A minibinder against Cys-tRNA(Pro)/Cys-tRNA(Cys) deacylase

The starting design was an 81-residue helical minibinder that sat against the Cys-tRNA(Pro)/Cys-tRNA(Cys) deacylase from Chloroflexota, mainly through its second helix.

Target sequence: MPTANNVTRLLDSRKVKYTVHDLPAEKLGALEAAQRLNAPPEQVFKTIVTKREKGKPVLVLVPASREVDLKLLAAFLGEKKMHLPAEREAEQMTGLQAGGISPLALINKGFQVAIDSSAEEFEEIYISGGQRGLNIQLGVNDLAKLVNAKIGKVSRRKEGDVG

Starting design: QRLSPAEIQALRMELLMLMFELPIVEAAMAAVRREARRQKREGADAAEREAEDDINYNLRRLYYRIQRRMRQIQNLLQQQQ

On helix 2, the binder's Glu52, Asp53 and Asp54 faced a basic patch of target Arg66, Lys153 and Arg157. Binder Tyr57 lay against target Asp116 through Ser118, and binder Arg60, Arg61, Tyr64 and Arg68 gathered around target Glu120 and Glu121. From helix 1, Lys40 touched Val162 in the target's C-terminal tail. All structures and binding effects here, however plausible, were computed rather than measured.

1. Lys40His/Arg49Lys/Arg60Lys far outperformed the starting design in silico and became the running best. Binder Arg60 had formed a salt bridge with target Glu121, whereas Lys60 paired with target Glu42. Binder Arg61 gained packing against target Ser118 and Glu121, and Tyr64 left that glutamate. His40 still rested on target Val162, and Lys49 still only grazed target Arg157. Spreading the positive charges over more acidic partners may have helped, but no replacement was tested separately.

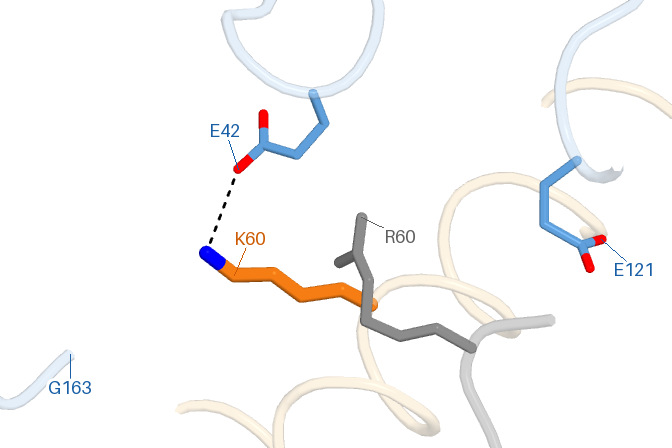
Arg60Lys near target Glu42, Glu121 and Gly163, with the old side chain gray, the new one orange and target residues blue. The close-ups each come from a single predicted structure, whose polar contacts are dashed; the text counts only contacts that most of the models share.

2. Asp53Glu/Tyr64His scored far below the running best, and the design could not be placed reliably on the target. Binder Asp53 had formed salt bridges with target Arg66 and Arg157, while Tyr64 lay against target Pro40, Glu42 and Phe122 and hydrogen-bonded to Glu42. The longer acid may have fitted poorly, or the smaller ring may have covered too little surface.

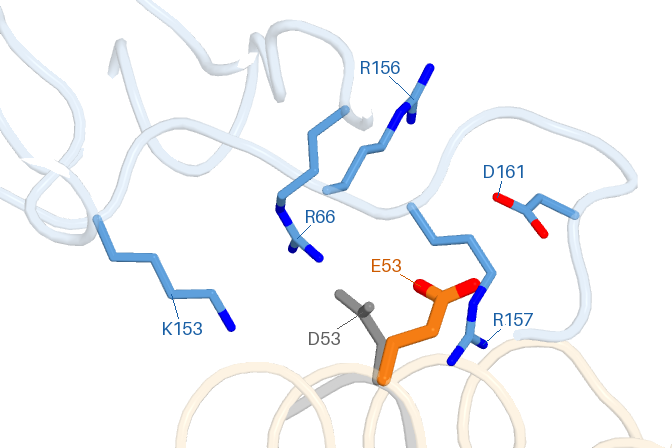
Asp53Glu, laid onto the earlier pose, with target Arg66, Lys153, Arg156, Arg157 and Asp161.

3. Arg61Tyr brought a large predicted loss. From the middle of helix 2, the arginine had hydrogen-bonded to target Ser117 and paired with target Glu120 and Glu121. No dependable binding position emerged with tyrosine, probably because a rigid, neutral ring could not replace a flexible cation between these acids.

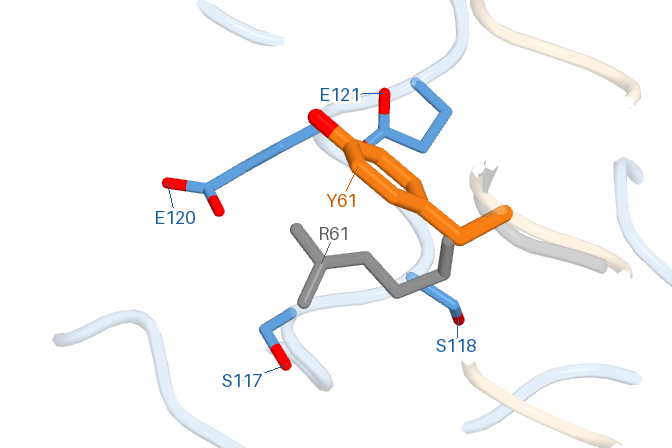
Arg61Tyr, overlaid on the earlier pose, with target Ser117, Ser118, Glu120 and Glu121.

4. Arg33Tyr/Arg37Phe/Tyr64His was predicted to bind much more weakly than the running best. The two helix 1 arginines had leaned on target Gly163 and Val162, respectively, and the new contacts were uncertain. Aromatic rings may have suited the tail poorly. Tyr64His, shared with design 2, was also a suspect, though it was never tried alone.

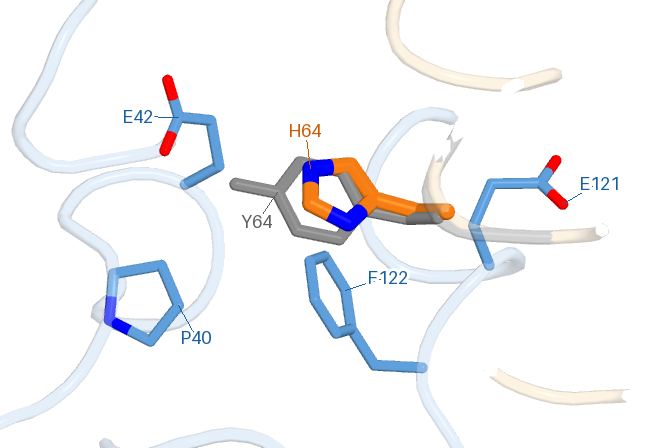
Tyr64His, placed on the earlier pose, with target Pro40, Glu42, Glu121 and Phe122.

5. For Asn56Asp/Arg68Tyr, the predicted effect was strongly negative, with no trustworthy placement. Binder Asn56 had only brushed target Arg157, but Arg68 had formed a salt bridge with target Glu123 and a hydrogen bond to the backbone of target Glu120. Losing that charge pair was a plausible cause, although the added acid could have contributed.

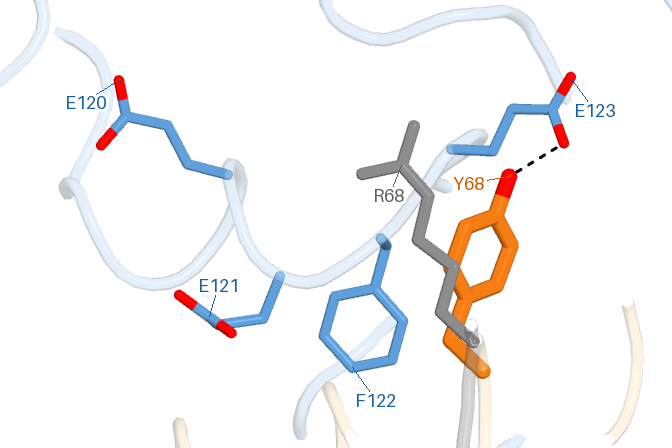
Arg68Tyr beside target Glu120, Glu121, Phe122 and Glu123.

6. Asp53Gly/Asp54Gly underperformed the running best by a wide margin in silico. The replacements removed the carboxylates that had paired with target Arg66 and Arg157 (from position 53) and Lys153 (from 54). Glycine also tends to destabilize helices, so the binder's ill-defined position could have reflected lost charge, a looser helix 2, or both.

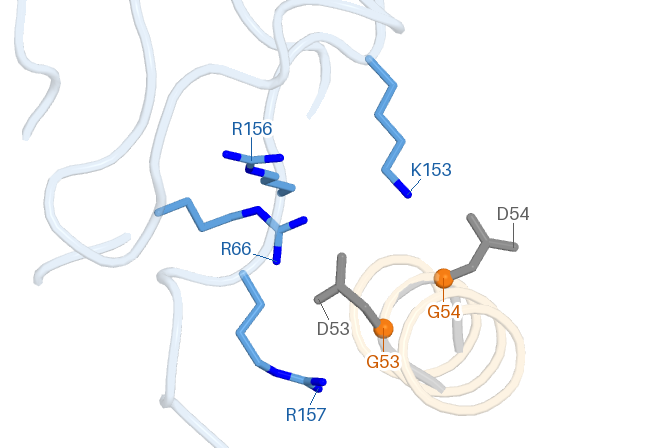
Asp53Gly/Asp54Gly, laid onto the earlier pose, with target Arg66, Lys153, Arg156 and Arg157.

7. With Arg68Ile, the predicted loss was large and the complex poorly defined. Short, nonpolar isoleucine could reproduce neither the salt bridge to target Glu123 nor the hydrogen bond to the target's Glu120 backbone. Together with design 5, this suggested that the position needed a long, positive side chain.

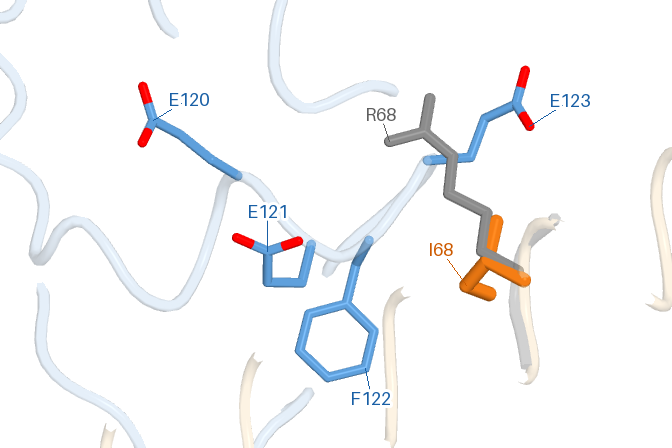
Arg68Ile, overlaid on the earlier pose, with target Glu120, Glu121, Phe122 and Glu123.

8. Lys49Gln scored far below the running best and gave no reliable arrangement on the target. The replacement removed a positive charge from helix 2, but the lysine had made only marginal contact with target Arg157. The contacts did not explain this result.

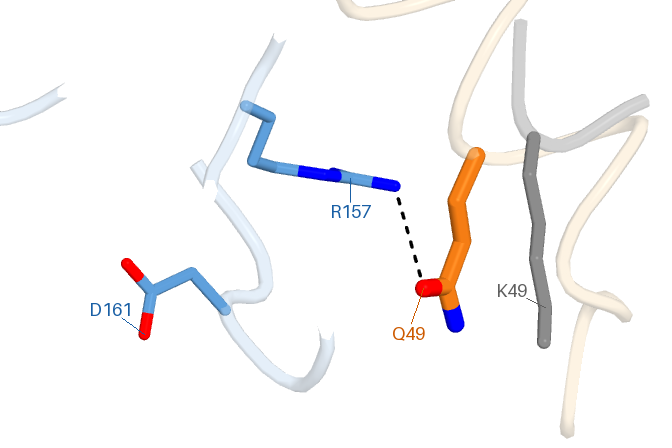
Lys49Gln near target Arg157 and Asp161.

9. Tyr57Ala was predicted to bind far more weakly. At the center of the interface, the tyrosine had packed against target Arg66, Asp116, Ser118 and Lys153, with hydrogen bonds to Asp116, Ser117 and the Ser118 backbone. Alanine offered neither ring nor hydroxyl, which probably explained why the binder found no clear seat.

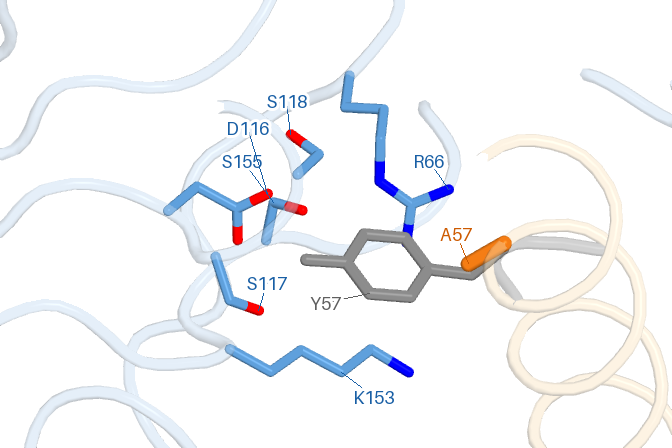
Tyr57Ala, placed on the earlier pose, with target Arg66, Asp116, Ser117, Ser118, Lys153 and Ser155.

10. Asn56Gln gave a predicted gain and was carried into the new running best. Where asparagine had merely skimmed target Arg157, glutamine hydrogen-bonded to the backbone of target Val162. Its extra methylene apparently brought the amide within reach of the tail. Binder Arg37 also gained a hydrogen bond to the backbone of target Gly163, and Lys60 added packing against target Glu42.

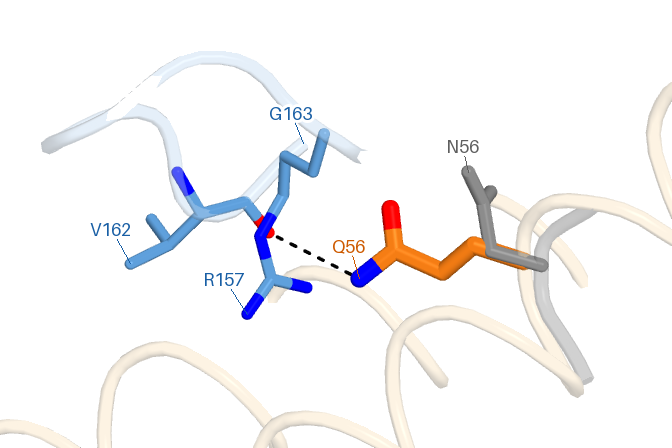
Asn56Gln beside target Arg157, Val162 and Gly163.

11. His40Lys, which restored the starting residue, had a strongly negative predicted effect. The histidine on helix 1 had rested against target Val162, and with lysine the binder's position became uncertain. Lysine had touched the same valine in the starting design, so the contacts offered no clear explanation.

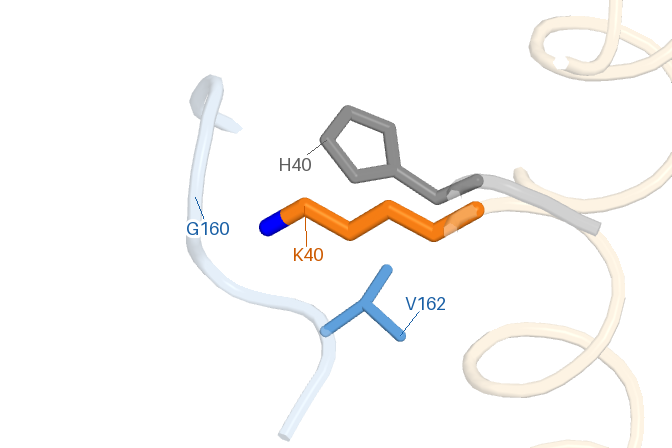
His40Lys near target Gly160 and Val162.

12. His40Lys/Glu52Leu scored above the running best and took its place. Lys40 kept the packing against target Val162 and added a hydrogen bond to the backbone of target Gly160. Binder Ala36 also met Val162, while Lys49 and Asp53 gained salt bridges with target Glu159 and Lys153, respectively. The two hydrogen bonds gained in design 10 were lost. Comparison with design 11 showed that Glu52Leu made the difference when Lys40 was present, although leucine, like the glutamate, scarcely reached target Arg157. Its effect was probably indirect, perhaps through a steadier helix or less negative charge near the tail's acidic residues.

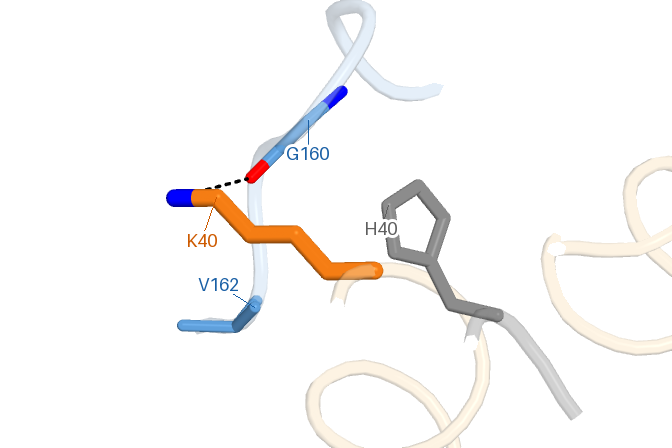
His40Lys with target Gly160 and Val162, the old binder laid onto the new pose.

13. Lys49Arg/Gln56Asp/Tyr57Gln greatly underperformed the running best in silico, leaving the new contacts undetermined. Binder Lys49 had paired with target Glu159, Gln56 had hydrogen-bonded to the backbone of target Gly163, and Tyr57 had kept its place at target Asp116. Given design 9, loss of the ring was a likely contributor, but the effects could not be separated.

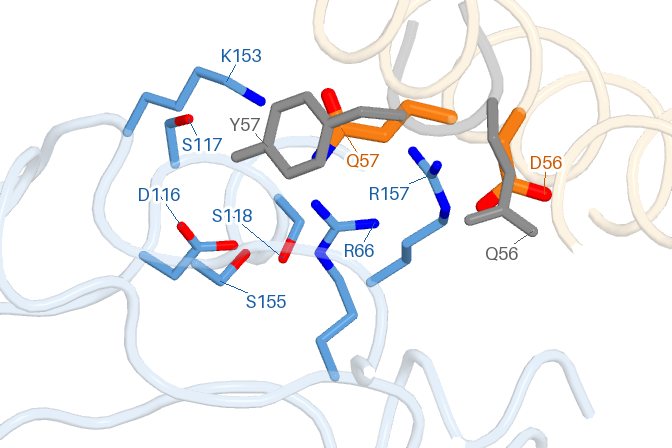
Gln56Asp/Tyr57Gln with target Arg66, Asp116, Ser117, Ser118, Lys153, Ser155 and Arg157.

14. Asp53Val/Arg68Leu produced a large predicted loss, and no convincing complex formed. Binder Asp53 had paired with target Arg66 and Lys153 and hydrogen-bonded to the target's Arg157 backbone, while Arg68 had paired with target Glu123. Nonpolar side chains presumably left both charged patches short of partners.

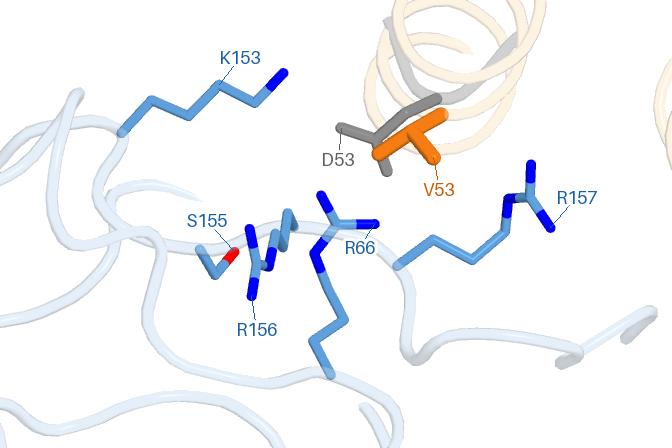
Asp53Val, laid onto the earlier pose, with target Arg66, Lys153, Ser155, Arg156 and Arg157.

15. Gln56Asp/Tyr57Gln scored far below the running best, with its placement in doubt. Keeping binder Lys49 therefore did not rescue the other two replacements of design 13. Glutamine at 57 probably could not match the ring's packing against target Arg66 and Lys153, and the shorter, charged Asp56 may have lost the link to target Gly163.

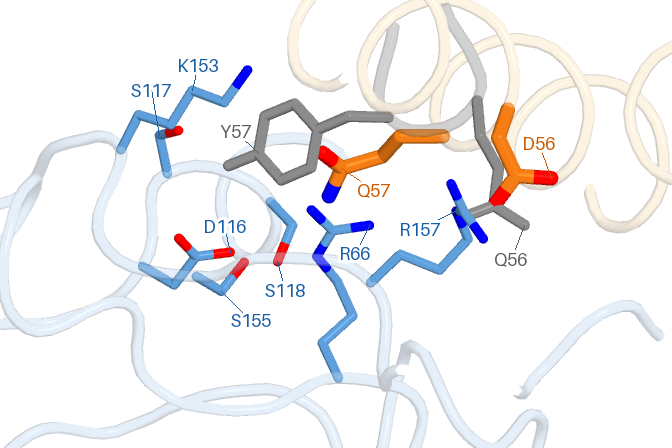
Gln56Asp/Tyr57Gln among target Arg66, Asp116, Ser117, Ser118, Lys153, Ser155 and Arg157.

The best overall was design 12, which was predicted to bind much more tightly than the starting design and differed from it by Arg49Lys/Glu52Leu/Asn56Gln/Arg60Lys.

Final sequence: QRLSPAEIQALRMELLMLMFELPIVEAAMAAVRREARRQKREGADAAEKEALDDIQYNLKRLYYRIQRRMRQIQNLLQQQQ

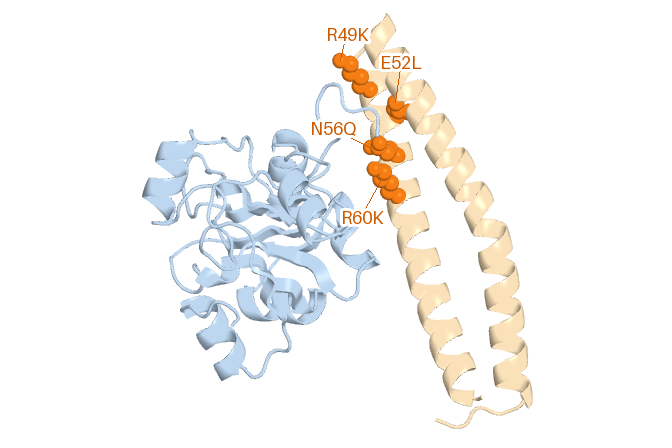
The final complex, with the target pale blue, the binder pale orange and side chains that differ from the start as orange spheres.

Against this target, the predictions favored a helix with a central tyrosine between an acidic and a basic stretch. Binder Tyr57 supplied packing and hydrogen bonds around target Asp116, and Asp53 and Asp54 met the basic patch. Binder Arg61 and Arg68 paired with target Glu120, Glu121 and Glu123, supported by Arg65, while Lys60 and Tyr64 engaged target Glu42. Toward the target's tail, the predictions preferred glutamine over asparagine at binder position 56, lysine over glutamine at 49, and Lys40 when accompanied by Leu52. They disfavored removing the ring at 57 or placing neutral side chains at 61 or 68. Replacing Asp53, Asp54 or Tyr64, adding an acid at 56, and putting aromatics at 33 and 37 were also disfavored, though only tested alongside other replacements.